Side-chain requirements of a minibinder designed against a ChrR-like cupin protein

The target was a ChrR-like cupin domain-containing protein from Myxococcota, and the sequence used may represent one domain of it. Its binding site combined leucine-rich helices with loops containing proline and glycine, and several charged side chains lay among these nonpolar surfaces.

Target sequence: MRSIRSAPGFVRIPGTDTAVSHWEKELIDGFLADVPEDGVDALVSALSESSALGESPASPPSDLRARLLGAARHEGRFARFAAQVAELLDIDEGKANALLDGIAVPDNWYDSPIEPIRLYDLEGGPKVQAAIRGFVSMPAGSAFPEHEHLGTEHVLVVQGSFEDSSGAVHHPGDVVRMEGGTSHAFTVRPGPDLVYMFVGQGGVKIGDMVFGPDTPDL

The starting design was a four-helix minibinder of 94 residues: SEEEEKLMNELVNLITFLRKYTDDDKLIETAIEFLLKAFGKWMSIKDEKKKKEIGKKLIAAIDDFMENYDPEKQDIEEELKKLMKKAVKILAKR

In silico complex, binder last:
């Protein structure tokens, strides 16, 4: 029924057409290319004076290219998190991948009572049946208000980053464990919208509202 | 290292951000190749204090780009070119 906007499952880099922009060619293909003064005005001179750019001995980590290609995909973009999701939700990795692929499906999301928090409810295995479980999505720059955890909560970040009221910043792949009785707020960092998975025993309390296993409708 | 991981996370966030605003695979491929070369140059900085400073400036420039981009008024390719030029200027300082 719903079709995904077509895009390759990964970005093709080797052997692709390189005629994308004139100043990229001058940056990538060599340092002696003439750059118009209104382009990269000081760069060519600085690069010509520095042999490190033209003869850099350091190659980027091989996993950086894979991570950047992964972030650019339309399909399987979140596949790297499947093992962590499977462990936290007590499900197999095939199911975890299906849930992660569901992030891109608009119909899986609904508005919470607290703007601008959006929710995507998740099924889990026997060990987490009593927990609240879901993905949260929040726009960059927005804030999650002060809330109290009513039991142990685990958070896995899969997109974007957030800064906790303690000052800690969490990135994709980070698992954050919060004990019951603790409270915090957080803010979404500039960049991509935040998406994280939560698995929380007992739920959370925000002001006078309680969002727990006995109150599934948010 | 911690500084390397911070910058790698920022670069990943930038590509994720770009994909939200463009389906142009050639632009994304250009961005990836640029970022890989920029990261390699940054890694070659031998003065650890200067490397840390330049890393912070690169992150701040990327954050500023993502925070201020307005898809209603600005073209993503033109703004990305401006960010790339800024990144090269930051890397060219000693």
């Amino acid at each position: 029924m719903r079709s995904i906007r077509s895009a390759p499952g990964f970005v093709r880099i080797p052997g692709t057409d390189t005629a994308v922009s004139h100043w990229e060619k001058e940056l990538i293909d060599g340092f002696l290319a003439d750059v118009p003064e209104d382009g990269v005005d000081a760069l060519v001179s600085a690069l010509s004076e520095s042999s490190a750019l033209g003869e850099s001995p350091a190659s980027p980590p091989s996993d950086l290219r894979a991570r950047l290609l992964g972030a650019a995909r339309h399909e399987g973009r979140f596949a790297r998190f499947a093992a962590q999701v499977a462990e936290l939700l007590d499900i197999d990795e095939g199911k975890a991948n299906a849930l992660l692929d569901g992030i891109a499906v608009p119909d899986n999301w609904y508005d919470s009572p607290i703007e601008p928090i959006r929710l995507y409810d998740l099924e889990g295995g026997p060990k987490v049946q009593a927990a609240i479980r879901g993905f949260v999505s929040m726009p960059a720059g927005s804030a999650f208000p002060e809330h109290e955890h009513l039991g142990t909560e685990h958070v896995l970040v899969v997109q974007g980053s957030f800064e906790d009221s303690s000052g800690a910043v969490h990135h994709p792949g980070d698992v954050v464990r919060m004990e019951g009785g603790t409270s915090h707020a957080f803010t979404v960092r500039p960049g991509p919208d935040l998406v994280y998975m939560f698995v929380g025993q007992g739920g959370v309390k925000i002001g006078d509202m309680v969002f727990g296993p006995d109150t599934p409708d948010l | 290292s911690e500084e390397e991981e911070k910058l790698m996370n920022e670069l990943v966030n930038l590509i994720t951000f770009l994909r939200k605003y463009t389906d142009d695979d050639k632009l994304i491929e250009t961005a990836i190749e640029f970022l890989l070369k920029a990261f390699g140059k940054w890694m070659s900085i031998k003065d650890e204090k200067k490397k840390k400073e330049i890393g912070k400036k690169l992150i701040a420039a990327i954050d500023d780009f993502m925070e201020n981009y307005d898809p209603e008024k600005q073209d993503i390719e033109e703004e990305l070119k401006k960010l790339m030029k800024k990144a090269v200027k930051i890397l060219a300082k000693r």

At the outset, binder helix 1 lay between the target helix carrying Arg67 and the loops around Ser161 and Pro192, while helix 2 covered the target from Pro60 to Leu69. Each trial mutated the best design so far, termed the parent, and was compared with it. All structures and changes in binding came from computation, and none was measured.

In trial 1, D25N left the score essentially unchanged. Neither aspartate nor asparagine at this helix 2 position made a lasting contact with the target, so the charge appeared to matter little. The starting design remained the parent.

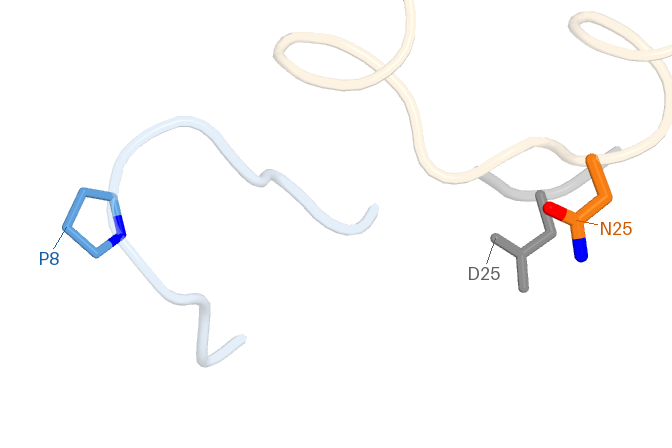
D25N is shown with target Pro8, with the old side chain in gray, the new one in orange and the target in blue. The close-ups each come from a single predicted structure, whose polar contacts are dashed; the text counts only contacts that most of the models share.

Trial 2, F39Y+E67M+K85P, scored about level with the parent and was not kept. Binder Tyr39 retained the phenylalanine's contacts with target Pro61 and Leu64 but lost Pro60, and Met67 lay against target Pro190 as the glutamate had. Position 85 exchanged target Gly39 for Phe31 as the binder shifted, with no evident net benefit.

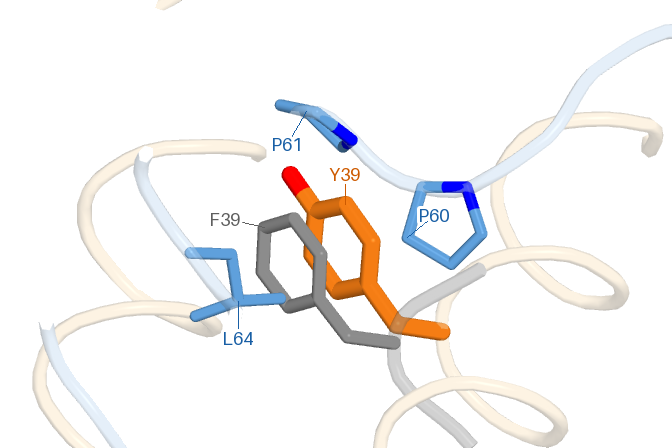
F39Y is shown with target Pro60, Pro61 and Leu64.

E29G+K41R, in trial 3, was comparable to the parent by the score and was set aside. Position 29 had no stable target contact in either form. Binder Lys41 had only grazed target Ser50 and Leu53, whereas arginine rested on Leu53 and Pro57 and hydrogen-bonded to the Glu55 backbone. These added contacts brought no predicted gain.

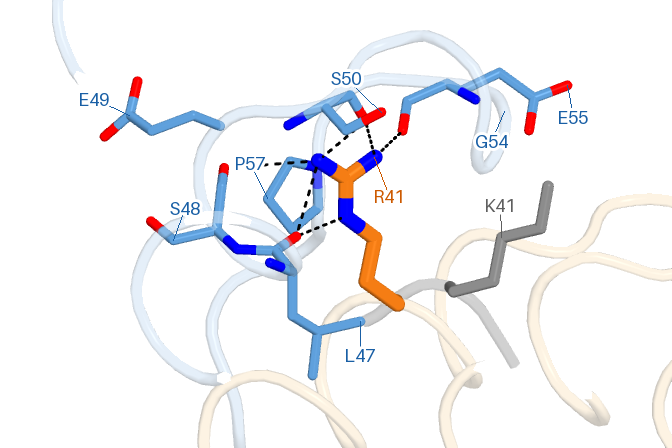
K41R is shown with target residues including Leu47, Ser50, Glu55 and Pro57.

Trial 4 introduced R19K+I32H+K81L, which was far inferior by the score. In the parent, Arg19 bonded to the backbone of target Ala72 and lay against His74, Ile32 covered target Leu68 and Leu69, and Lys81 had no steady partner. The variant could not be placed reliably on the target. A polar histidine may have suited the two leucines poorly, but the mutations were not separated.

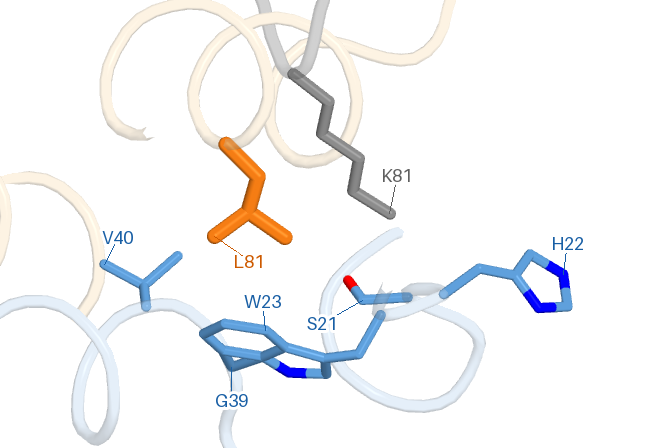
K81L is shown with target residues including Trp23, Gly39 and Val40.

By the score, R19Y+K26R+E33R in trial 5 was also greatly inferior, and its binding mode was uncertain. It replaced binder Arg19 again and reversed the charge of Glu33, which had formed a salt bridge with target Arg65; Lys26 had made no stable contact. Repulsion between arginines and the loss of Arg19 were both plausible causes.

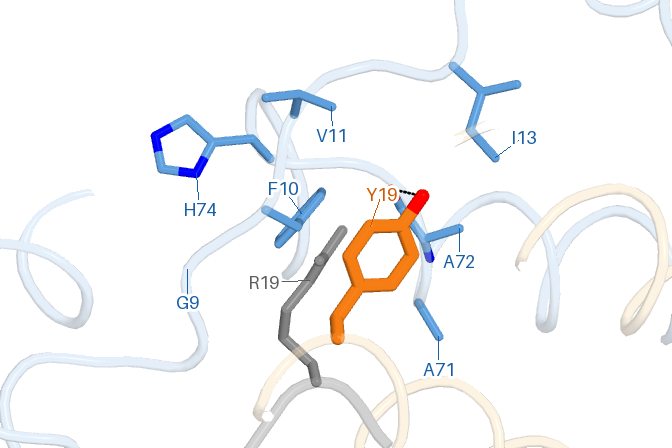
R19Y is shown with target residues including Ala71, Ala72 and His74.

Trial 6, I32V+F39N, proved inferior by the score, leaving the starting design as parent. Binder Val32 still reached target Leu68 and Leu69, but Asn39 kept only Leu64, giving up Pro60 and Pro61. Aromatic rings stack well on proline, so losing the ring may have contributed, although the valine could have shared the cost.

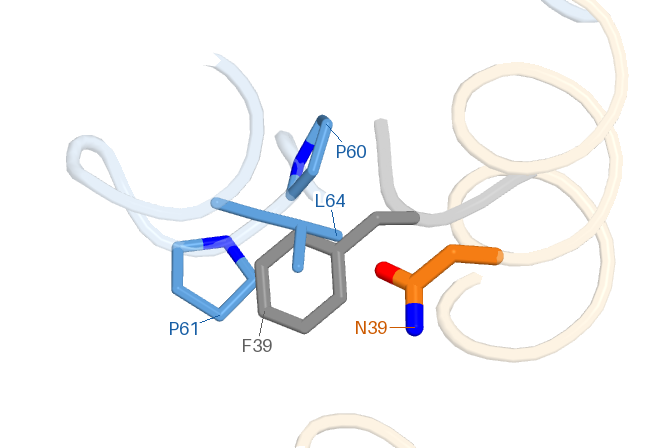
F39N is shown with target Pro60, Pro61 and Leu64.

In trial 7, V12W+K41Y was superior by the score and became the parent. Binder Val12 had touched only target Arg67, while tryptophan also reached Ala71, Phe78, Arg80, Phe81 and Pro172. Tyr41 replaced the lysine's glancing contacts with packing against target Leu47 and Pro57. Both rings probably filled underused space, although their separate contributions were unresolved.

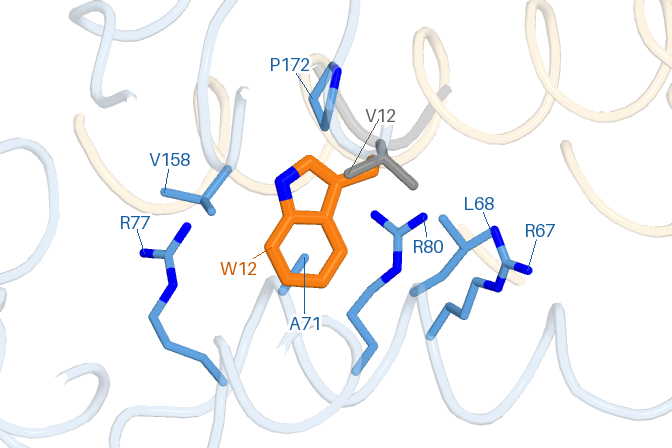
V12W is shown with target residues including Arg67, Ala71, Arg80 and Pro172.

N13H+T16Y+M43N, in trial 8, gave a far inferior score and was discarded. Binder Asn13 had hydrogen-bonded to target Ser161 and the Gly160 backbone, Thr16 had bonded to target Arg77, and Met43 had covered target Pro60 and Pro61. No dependable model of the new complex emerged. Crowding at two small polar positions, or lost nonpolar packing, could have been responsible.

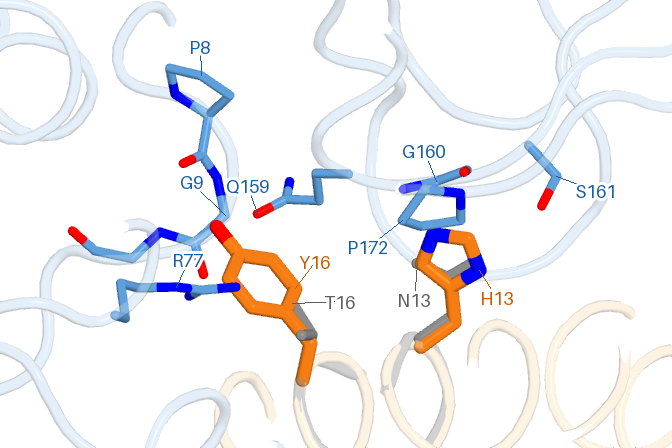
T16Y and N13H are overlaid on the earlier design's pose, with target residues including Arg77, Gln159, Gly160 and Ser161.

Trial 9 tested K20W alone, which was superior by the score and was carried forward. The parent's lysine had scarcely reached target Asp193, whereas tryptophan lay against both Asp193 and Gly9. A broad ring apparently served this spot better than a loosely engaged charge.

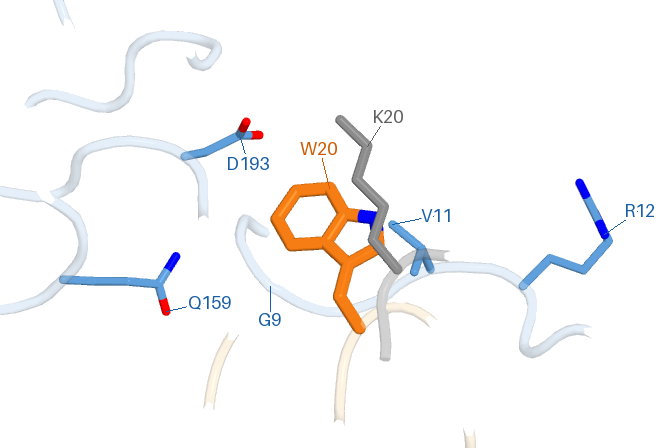
K20W is shown with target residues including Gly9, Val11 and Asp193.

The score placed M8S+E67Q, trial 10, as inferior to the parent, which was retained. Binder Ser8 gained a hydrogen bond to target Arg67 but lost the methionine's contact with Leu64, and Gln67 lost the glutamate's contact with target Pro190. The new bond seemingly did not repay the lost packing.

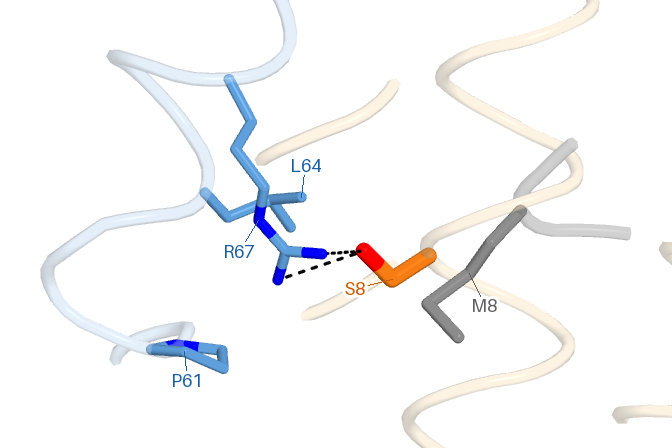
M8S is shown with target Pro61, Leu64 and Arg67.

With K81A, trial 11 produced a design superior by the score, and it became the parent. Lys81 had lacked a steady contact, and alanine only brushed target Val40 and Leu43. The binder shifted, however, bringing its Lys6 and Glu10 to target His171. The benefit may have been indirect, with a small side chain allowing better seating.

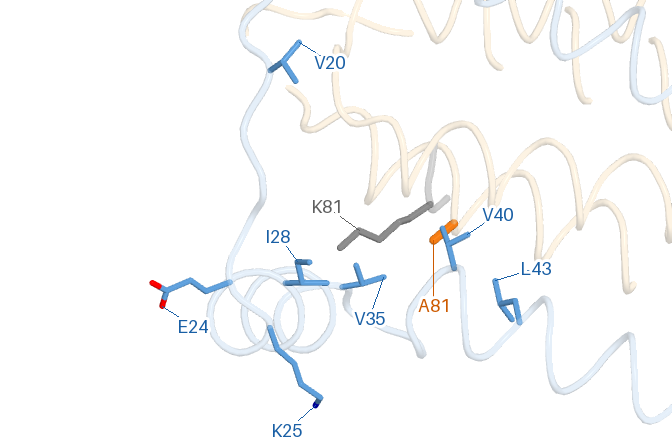
K81A is shown with target residues including Val35, Val40 and Leu43.

Y41L, in trial 12, was far inferior by the score and was not adopted. Binder Tyr41 had spanned target Leu47, Leu53 and Pro57 and hydrogen-bonded to the Leu47 backbone, while leucine kept only the packing against Leu47. This suggested that the tyrosine's reach and hydroxyl group supplied something that hydrophobicity alone could not.

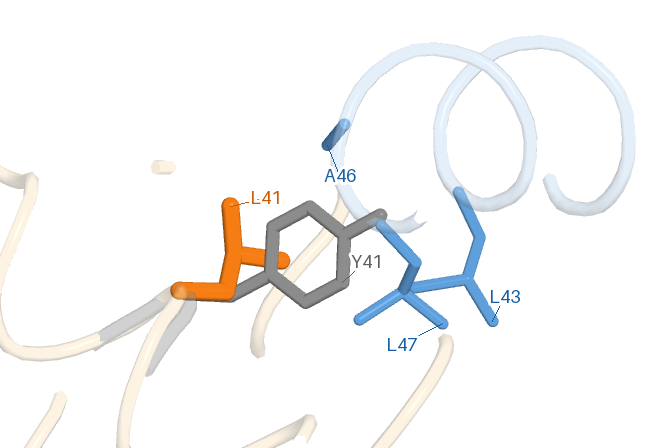
Y41L is shown with target Leu43, Ala46 and Leu47, with the old binder overlaid on the new pose.

Trial 13, I32M, was likewise much inferior by the score and was dropped. Both side chains contacted target Leu68 and Leu69, so the local contacts did not explain the result. The binder moved and lost hydrogen bonds to target Arg67 and His171, perhaps because flexible methionine positioned it differently from branched isoleucine.

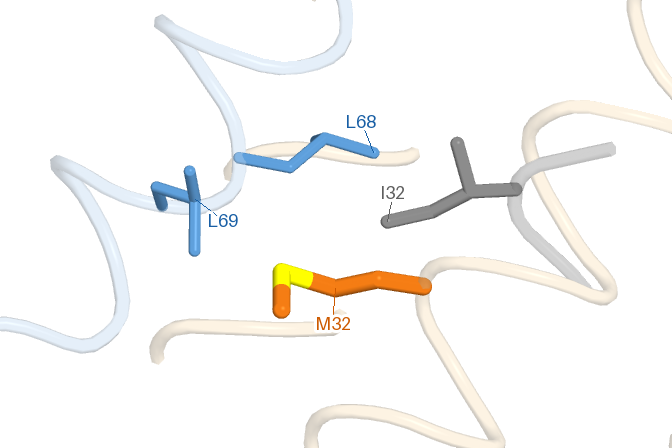
I32M is shown with target Leu68 and Leu69.

In trial 14, T30S+M66H+V88I emerged as superior by the score and replaced the parent. Binder Ser30 kept the threonine's hydrogen bond to target Asp41 but released Val40, and His66 lay on target Pro190 and Gly191 as methionine had. Val88 had barely reached target Leu47 and Leu53, whereas isoleucine settled against Leu32. That nonpolar contact may have helped, but no mutation was tested alone.

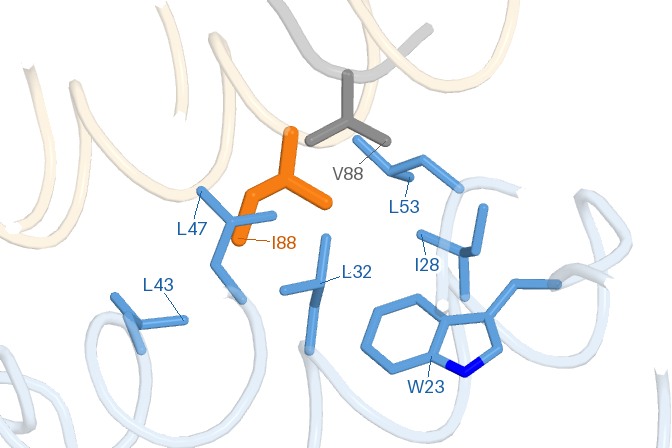
V88I is shown with target residues including Leu32, Leu47 and Leu53.

Trial 15 made N13D, which was far inferior by the score and was not retained. Aspartate preserved the contacts with target Gly160, Pro172 and Pro192 but lost the hydrogen bond to Ser161. Because the two side chains are nearly identical in shape, the likely costs were the missing amide donor and a charge placed between prolines.

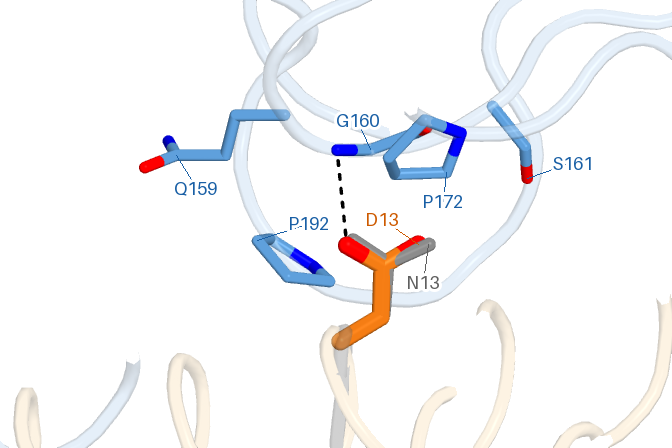
N13D is shown with target Gln159, Gly160, Ser161, Pro172 and Pro192.

A81F, in trial 16, was greatly inferior to the parent by the score. Phenylalanine pressed against target Glu37, Gly39, Val40 and Leu43, which alanine had only skimmed, and also reached Val35. Meanwhile, binder Lys6 lost target His171, and Asn9 lost its bond to target Arg67 and its packing on Pro172. The added bulk appeared to gain local contact at the expense of helix 1.

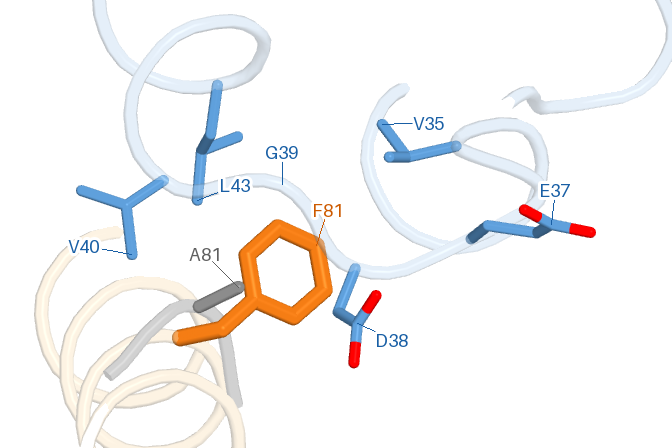
A81F is shown with target residues including Val35, Glu37, Val40 and Leu43.

The best design overall came from trial 14. It carried V12W+K20W+T30S+K41Y+M66H+K81A+V88I, had a confidently modelled interface, and was far superior to the starting design by the score.

Final sequence: SEEEEKLMNELWNLITFLRWYTDDDKLIESAIEFLLKAFGYWMSIKDEKKKKEIGKKLIAAIDDFHENYDPEKQDIEEELAKLMKKAIKILAKR

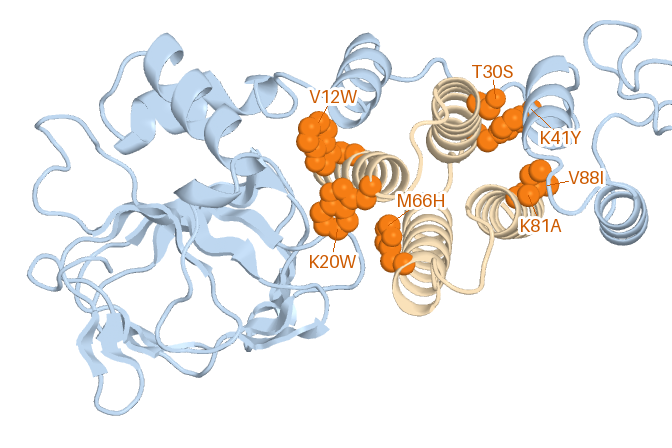
The final complex is shown with the target in pale blue, the binder in pale orange and the side chains that differ from the start as orange spheres.

Taken together, the predictions favored an interface carried mainly by binder helices 1 and 2. On helix 1, they favored tryptophan at position 12, between target Arg67, Phe81 and Pro172, and at position 20, beside target Asp193. Position 13 called for a neutral amide facing target Gly160 and Ser161. On helix 2, they favored isoleucine at position 32 against target Leu68 and Leu69, and tyrosine at position 41 across target Leu47, Leu53 and Pro57. On helix 4, a small residue suited position 81.

Evidence from combined mutations was less direct, but supported keeping the binder's nonpolar Met8, Met43 and Ile88, an aromatic ring at position 39, and the polar contacts of Thr16, Arg19 and Glu33. The predictions disfavored a negative charge at position 13, methionine at 32, leucine at 41 and a bulky ring at 81. Neither chemical similarity nor additional local contact guaranteed better predicted binding, which seemed to depend on how the whole binder sat on the target.